The target is a class IV adenylate cyclase from Gemmatimonadota, possibly a single domain of it. Its binding site spans helices, strands and loops.

Target sequence: MREVELKSVVDDPALRRSLLERGGGRLVFAGQLTDYRYDHRDVDLAGRDHVLRLRVYDSDKGREGHIDWKGETRYEGGYKVREEISTGVSDPDAIAVILKKLGFAVIQPIEREIAQYELDGAIVRFEQYPKMDVLVEVEGSPDAIERAITVMGLPRSGFTTGRLADFVARYEARSGQTAALTRADLPADSSKG

Starting minibinder, 83 residues: SPADEEVDRELAELARRKARIPEGRLLARLIEEARREMREAAAAGKDHGSMIAGHRFFDRNRHRMTPDDAEAMLKVLDRGMLD

Modelled complex:
Amino acid sequence: MREVELKSVVDDPALRRSLLERGGGRLVFAGQLTDYRYDHRDVDLAGRDHVLRLRVYDSDKGREGHIDWKGETRYEGGYKVREEISTGVSDPDAIAVILKKLGFAVIQPIEREIAQYELDGAIVRFEQYPKMDVLVEVEGSPDAIERAITVMGLPRSGFTTGRLADFVARYEARSGQTAALTRADLPADSSKG
Amino acid sequence: SPADEEVDRELAELARRKARIPEGRLLARLIEEARREMREAAAAGKDHGSMIAGHRFFDRNRHRMTPDDAEAMLKVLDRGMLD
Repeated sequence: MREVELKSVVDDPALRRSLLERGGGRLVFAGQLTDYRYDHRDVDLAGRDHVLRLRVYDSDKGREGHIDWKGETRYEGGYKVREEISTGVSDPDAIAVILKKLGFAVIQPIEREIAQYELDGAIVRFEQYPKMDVLVEVEGSPDAIERAITVMGLPRSGFTTGRLADFVARYEARSGQTAALTRADLPADSSKG
Repeated sequence: SPADEEVDRELAELARRKARIPEGRLLARLIEEARREMREAAAAGKDHGSMIAGHRFFDRNRHRMTPDDAEAMLKVLDRGMLD
């Protein structure tokens, strides 16, 4: 399966979600997404530009897991493209233990509150972090991506092939503050806010 | 890329801190070698090429580092791989 996507900072998530809903977007998930990226010293997935990832979705409806692999990053027609293989897992805690016993370690956990929509073949996901800009990710065919951007009324120029790391670096440069991608990364004083 | 620039700054800072103590001087030299390879990969024009080069350098040279030094360097390199 090929993943084709763009990302942007969102200045008014409530407005953009409302526009998406009025334009026919259907909310398919709202809740917590925790992302665990794994690597192994003897494999060096990072040096291959591969991703091994466990995702855990938590909502009022329960807990759901997915295990993913992504191949190297390519850029086609101004879109970020990766091969992606994904499957659901009934017990994400058991998968985490299996990976640990095989010598894999979590290199970076990420915690997000998300709202995910489907709109005419596009997947649109709003992502709120403990301390960082709010992002929106749009995945689908190029035509589906462009329609979803138009429906949200966001500037097209803000949608890029940048990685999360690029958005973090931009946030930190603009704000003068360190981003937090997990609650544990929040400074002790700011955790009361 | 902004992420590449930030990782480069963090590596430079780590190298400076380690160079101040005798047992850190090897890591400081390794970091400067890594930074050179990362700059060369970026100049070759491949997106994310510097981060991939940095991780490959780390893998080739991790046997020359203490576990604490390897962890410190890898923590910086991993920030650039956030996707």

The site mixes charged residues, including R41, D44, D49 and R163, with nonpolar ones such as A46, I107, I110 and L164. Residues named this way belong to the target unless marked as the binder's. All structures and binding effects are model predictions, and experiments might show otherwise. Each step edits the template, the best design so far.

## Step 1: positions 48 and 83

Should H to L at position 48 and D to Y at position 83 be adopted, the target is predicted to be held far more weakly. No reliable pose emerges. Both loop residues make polar contacts in the template: histidine hydrogen-bonds to Y75 and R163, and aspartate forms salt bridges with K80 and R82. Losing either set could be responsible.

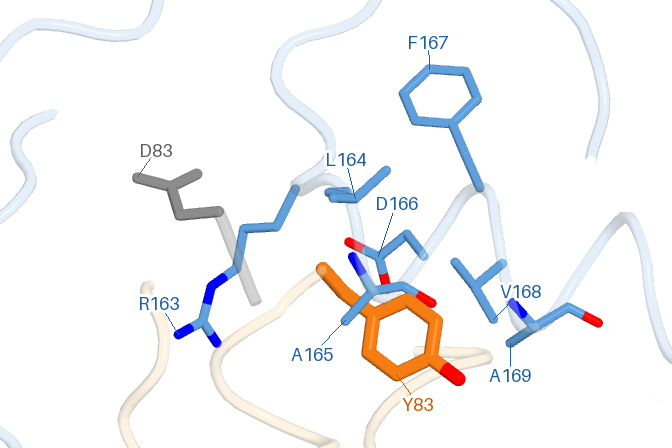
D to Y at position 83, overlaid on the template's pose near R163, L164 and A165, with the old side chain gray, the new orange and the target blue. Dashes in these pictures mark polar contacts in a single prediction; the discussion ignores those that don't recur across predictions.

## Step 2: positions 48 and 78

The variant with H to N at position 48 and D to K at position 78 is compared with the template. Its predicted binding is far better, and both edits are kept. Asparagine hydrogen-bonds to T73 and R163, giving up Y75, while lysine lies against I107 as aspartate did. Binder D83 gains bonds to K7 and K70. Neither edit can be credited alone.

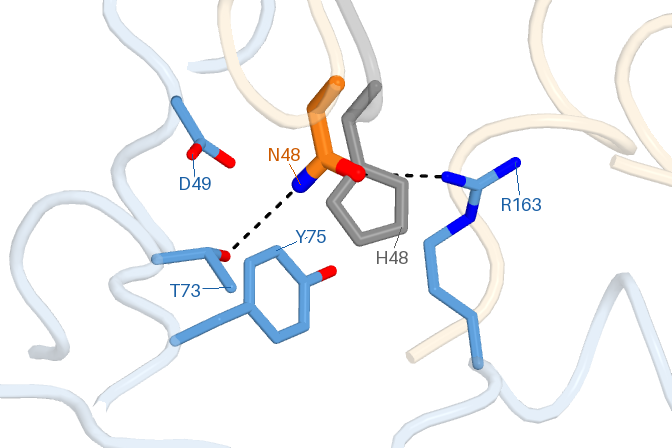
H to N at position 48, with D49, T73, Y75 and R163.

## Step 3: position 59

D to K at position 59 is expected to raise affinity and is carried forward. In helix 3, aspartate sits against the likewise negative D44. Lysine keeps that packing and hydrogen-bonds to the D42 backbone, so relief of charge repulsion probably contributes.

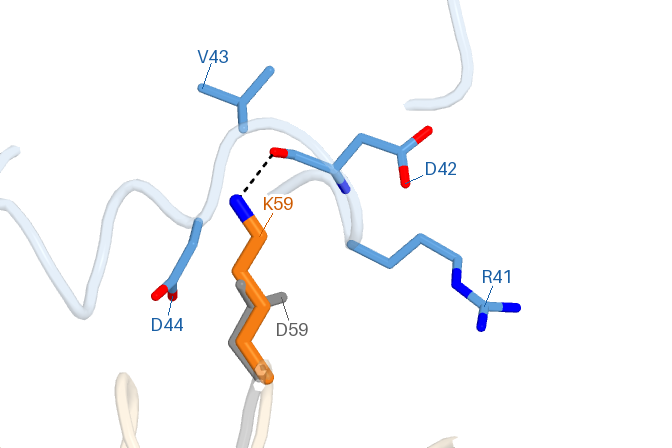
D to K at position 59, with R41 through D44.

## Step 4: position 6

With E to M at position 6, the modelled hold on the target is far weaker. The helix 1 glutamate lies near the like-charged E172, so removing it looks helpful, yet the variant cannot be placed reliably. The contacts do not explain this.

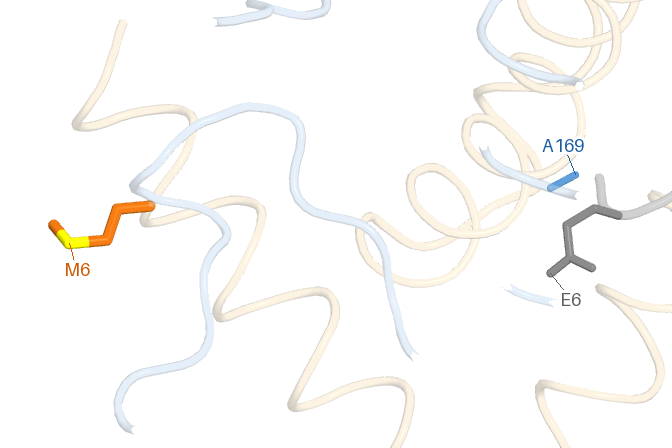
E to M at position 6, overlaid on the template's pose near A169.

## Step 5: positions 50 and 81

Set against the template, S to A at position 50 with M to F at position 81 gives far worse predicted binding. Neither residue at position 50 steadily touches the target. In helix 4, phenylalanine keeps methionine's backbone bond to R37 and contact with A46, adding packing against R37 and I107. These contacts leave the loss unexplained, and either edit may cause it.

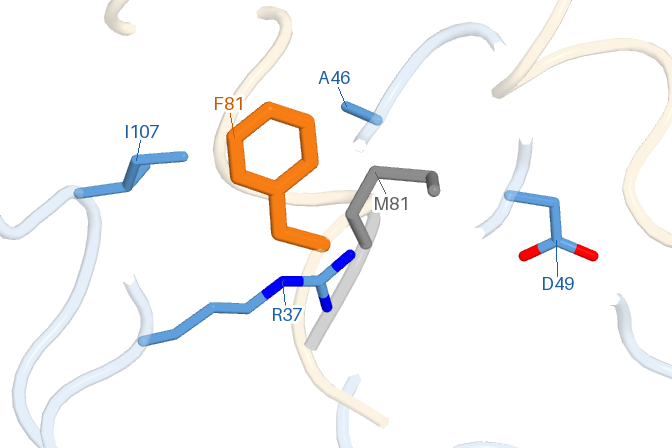
M to F at position 81, with R37, A46, D49 and I107.

## Step 6: positions 55 and 82

H to A at position 55 with L to P at position 82 is expected to lower affinity sharply. The pose becomes uncertain. In the template, histidine touches A46, while leucine nestles among Q108, I110, L164, A165 and L181 and bonds backbone to backbone with A165. Proline, rigid and lacking an amide hydrogen, may disrupt that arrangement.

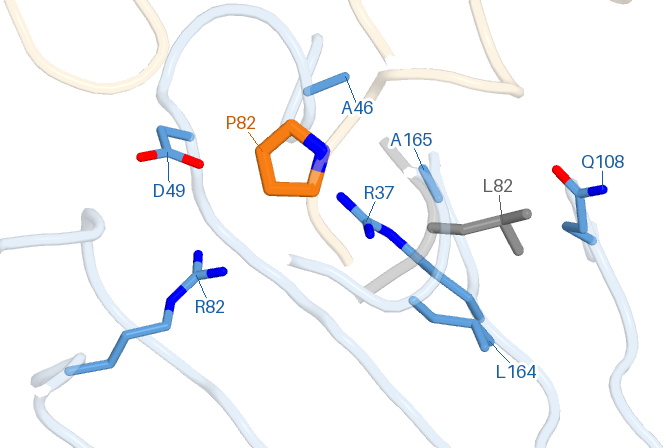
L to P at position 82, overlaid on the template's pose near Q108, L164 and A165.

## Step 7: position 62

Should R to E at position 62 be adopted, a far weaker grip is predicted. The helix 3 arginine rests against R41 despite their shared charge. Glutamate looks complementary but yields no dependable pose, so simple charge pairing does not explain the result.

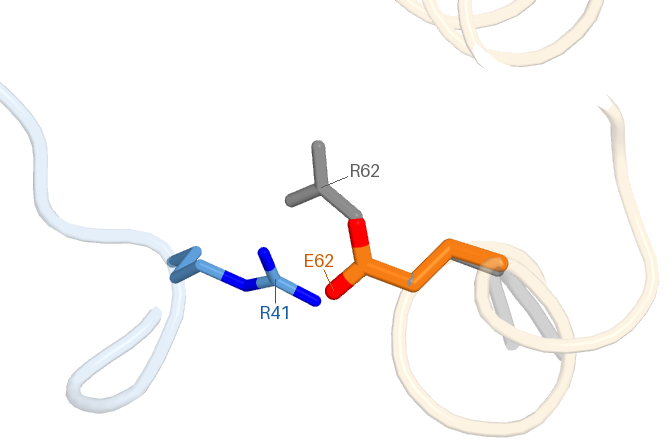
R to E at position 62, overlaid on the template's pose near R41.

## Step 8: position 80

The variant with G to I at position 80 is computed to bind far worse than the template. Glycine in helix 4 hydrogen-bonds to R163 through its backbone. Isoleucine leaves the placement unresolved, perhaps because a branched side chain prevents so close an approach.

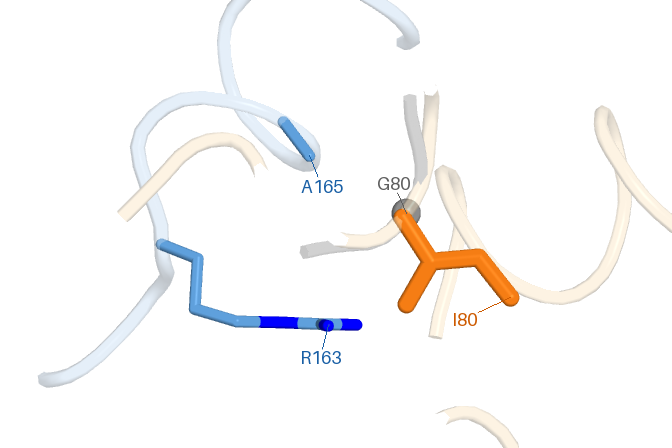
G to I at position 80, with R163 and A165.

## Step 9: position 48

N to L at position 48 is expected to lower affinity greatly. Asparagine now hydrogen-bonds to D49 and R163. Leucine is similar in size, but its side chain cannot form such bonds, which may be why no convincing pose appears.

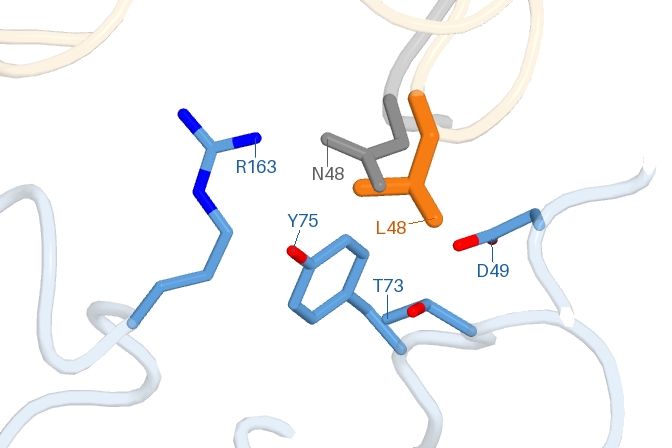
N to L at position 48, overlaid on the template's pose near D49, T73, Y75 and R163.

## Step 10: positions 48 and 55

With N to T at position 48 and H to R at position 55, the target is predicted to be held more weakly. Threonine touches T73 but lacks asparagine's bonds to D49 and R163. Arginine stays against A46 and adds a salt bridge to D44. The lost bonds may outweigh that gain, though the edits are not separated.

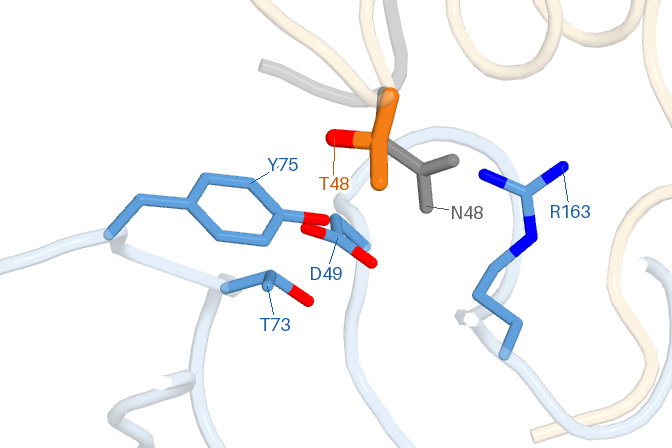
N to T at position 48, with D49, T73, Y75 and R163.

## Step 11: position 47

Measured only in the model against the template, D to P at position 47 is predicted to bind better, and it is kept. Aspartate touches Y75, whereas proline meets both T73 and Y75, and binder N48 gains a hydrogen bond to T73. Proline may steady this loop in a suitable shape.

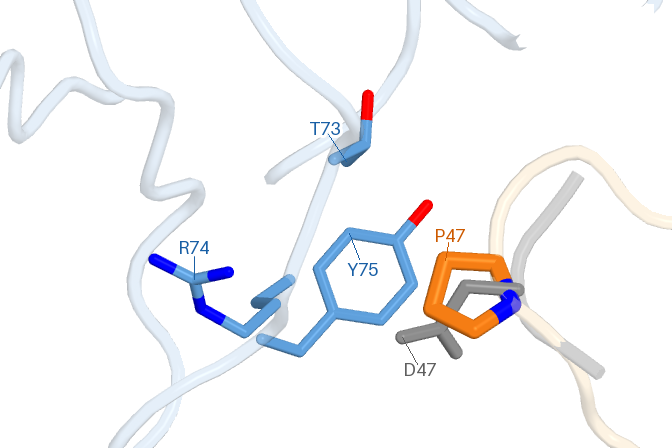
D to P at position 47, with T73, R74 and Y75.

## Step 12: position 6

E to M at position 6, applied to the updated template, is expected to lower affinity sharply. Glutamate has no steady target contact here, yet methionine again makes the pose unreliable. The contacts offer no explanation.

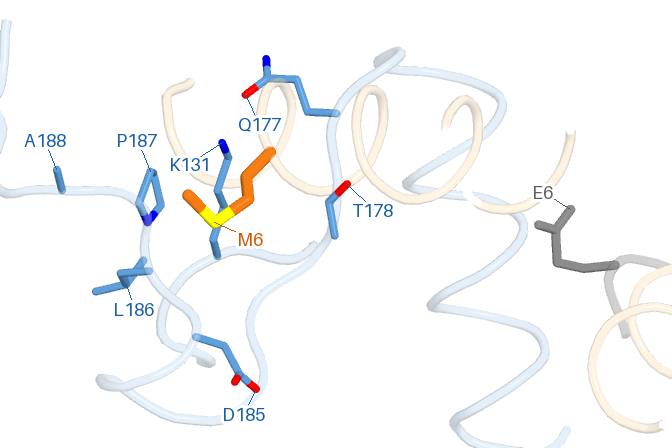
E to M at position 6, overlaid on the template's pose, with K131, Q177, T178 and D185 through A188.

## Step 13: positions 55 and 82

With H to A at position 55 and L to Y at position 82, the target is predicted to be held more tightly, and both edits enter the template. Alanine still touches A46, and tyrosine keeps leucine's packing partners and backbone bond to A165. Binder M51 shifts from D49 to A46, and binder F58 meets D42. The credit cannot be divided, but the result points to proline as the likelier problem in step 6.

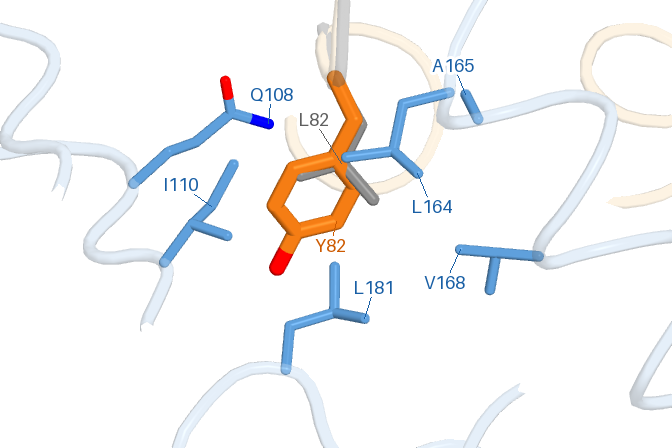
L to Y at position 82, with Q108, I110, L164, A165 and L181.

## Step 14: position 47

The variant with P to W at position 47 is compared with the template. Its predicted binding is far worse. Proline fits against T73 and Y75, while tryptophan gives no trustworthy pose, possibly through excess bulk or lost loop rigidity.

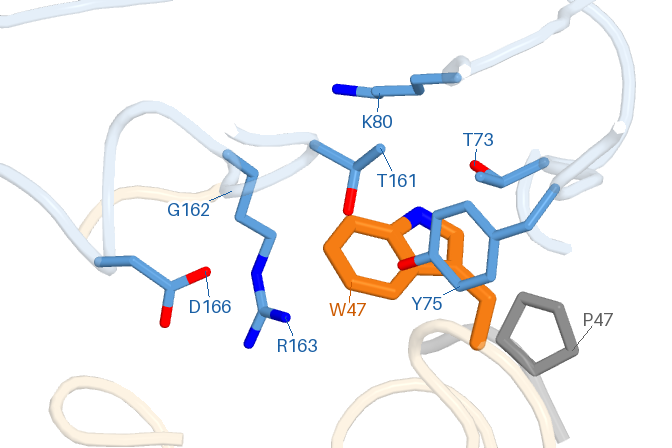
P to W at position 47, overlaid on the template's pose near T73, Y75 and R163.

## Step 15: position 81

M to E at position 81 is expected to lower affinity. Glutamate keeps the backbone bond to R37 and adds one to Q108, but loses methionine's packing against V43 and A46. Binder K59 also loses a salt bridge to D44. A charge probably suits this nonpolar patch poorly.

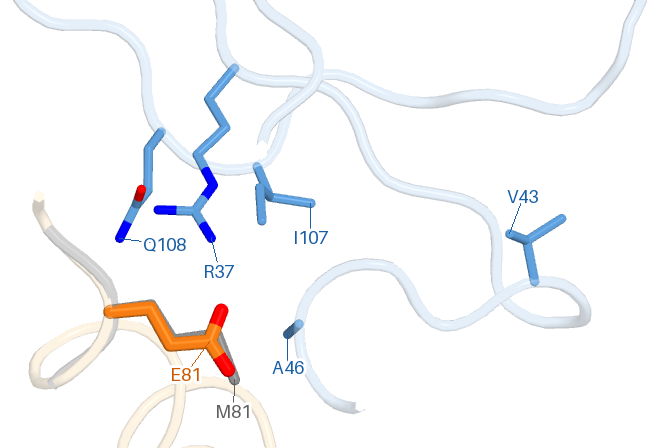
M to E at position 81, with R37, V43, A46 and Q108.

## Step 16: positions 74 and 80

Should L to F at position 74 and G to M at position 80 be adopted, a far weaker hold is predicted. In the template, leucine touches V43 and glycine bonds to R163, but the variant has no clear placement. Crowding at position 80 would agree with step 8, although phenylalanine may contribute.

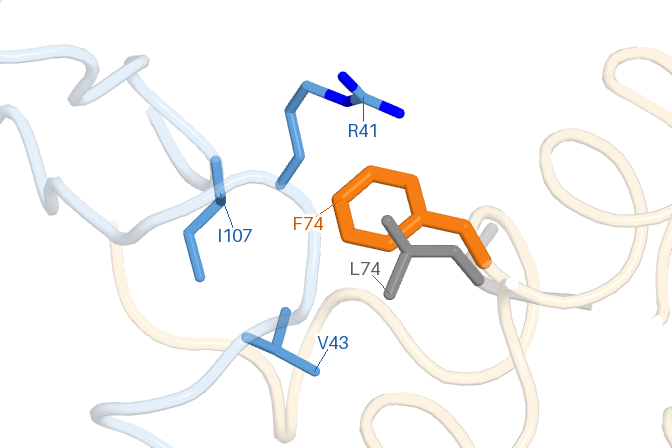
L to F at position 74, overlaid on the template's pose near R41, V43 and I107.

## Step 17: position 3

Against the template, A to F at position 3 gives worse computed binding. In helix 1, phenylalanine keeps alanine's packing against A165 and D166 and reaches R163. However, its backbone bond to D166 and the salt bridge from binder D4 to R163 disappear, suggesting that the ring displaces useful polar contacts.

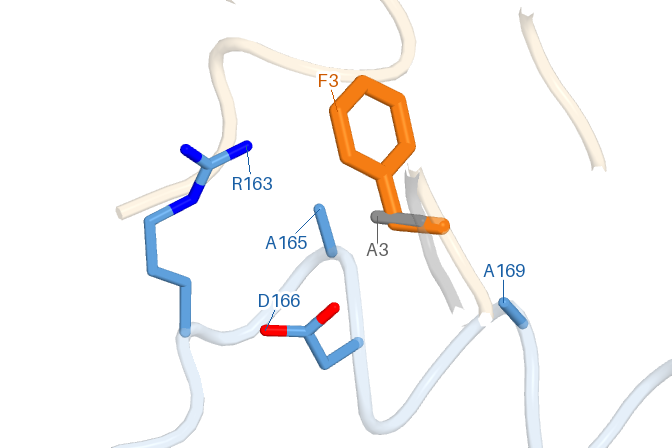
A to F at position 3, with R163, A165, D166 and A169.

## The resulting design

The best design carries the edits of steps 2, 3, 11 and 13, giving binder residues P47, N48, A55, K59, K78 and Y82. It has a confidently modelled interface and is predicted to bind far better than the start.

Final sequence: SPADEEVDRELAELARRKARIPEGRLLARLIEEARREMREAAAAGKPNGSMIAGARFFKRNRHRMTPDDAEAMLKVLKRGMYD

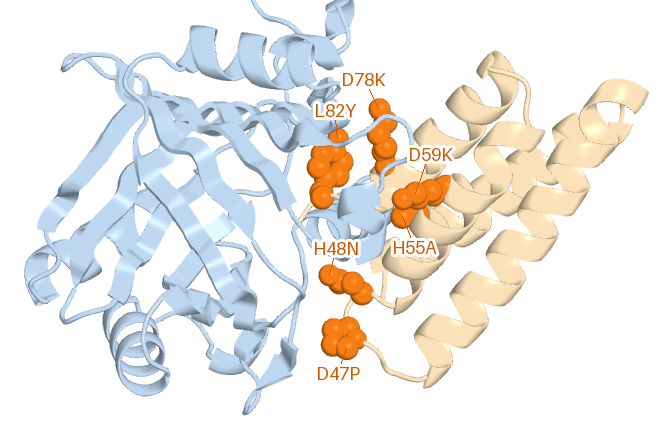
The final complex, with the target pale blue, the binder pale orange and side chains that differ from the start as orange spheres.

The predictions favor a binder with proline at position 47 against T73 and Y75, asparagine at 48 bonding to D49, T73 and R163, and a positive charge at 59 beside D44. They also favor small residues at 3 and 80, where the backbone bonds to the target, and methionine at 81 against V43 and A46. Position 82 appears to suit a large side chain packed among I110, L164 and L181, although tyrosine there, alanine at 55 and lysine at 78 are supported only as parts of paired edits.

The predictions disfavor bulk at positions 3, 47 and 80, leucine at 48, a negative charge at 81 and probably proline at 82. They also favor keeping glutamate at 6 and arginine at 62 over the replacements tried, even though each lies near a like charge on the target.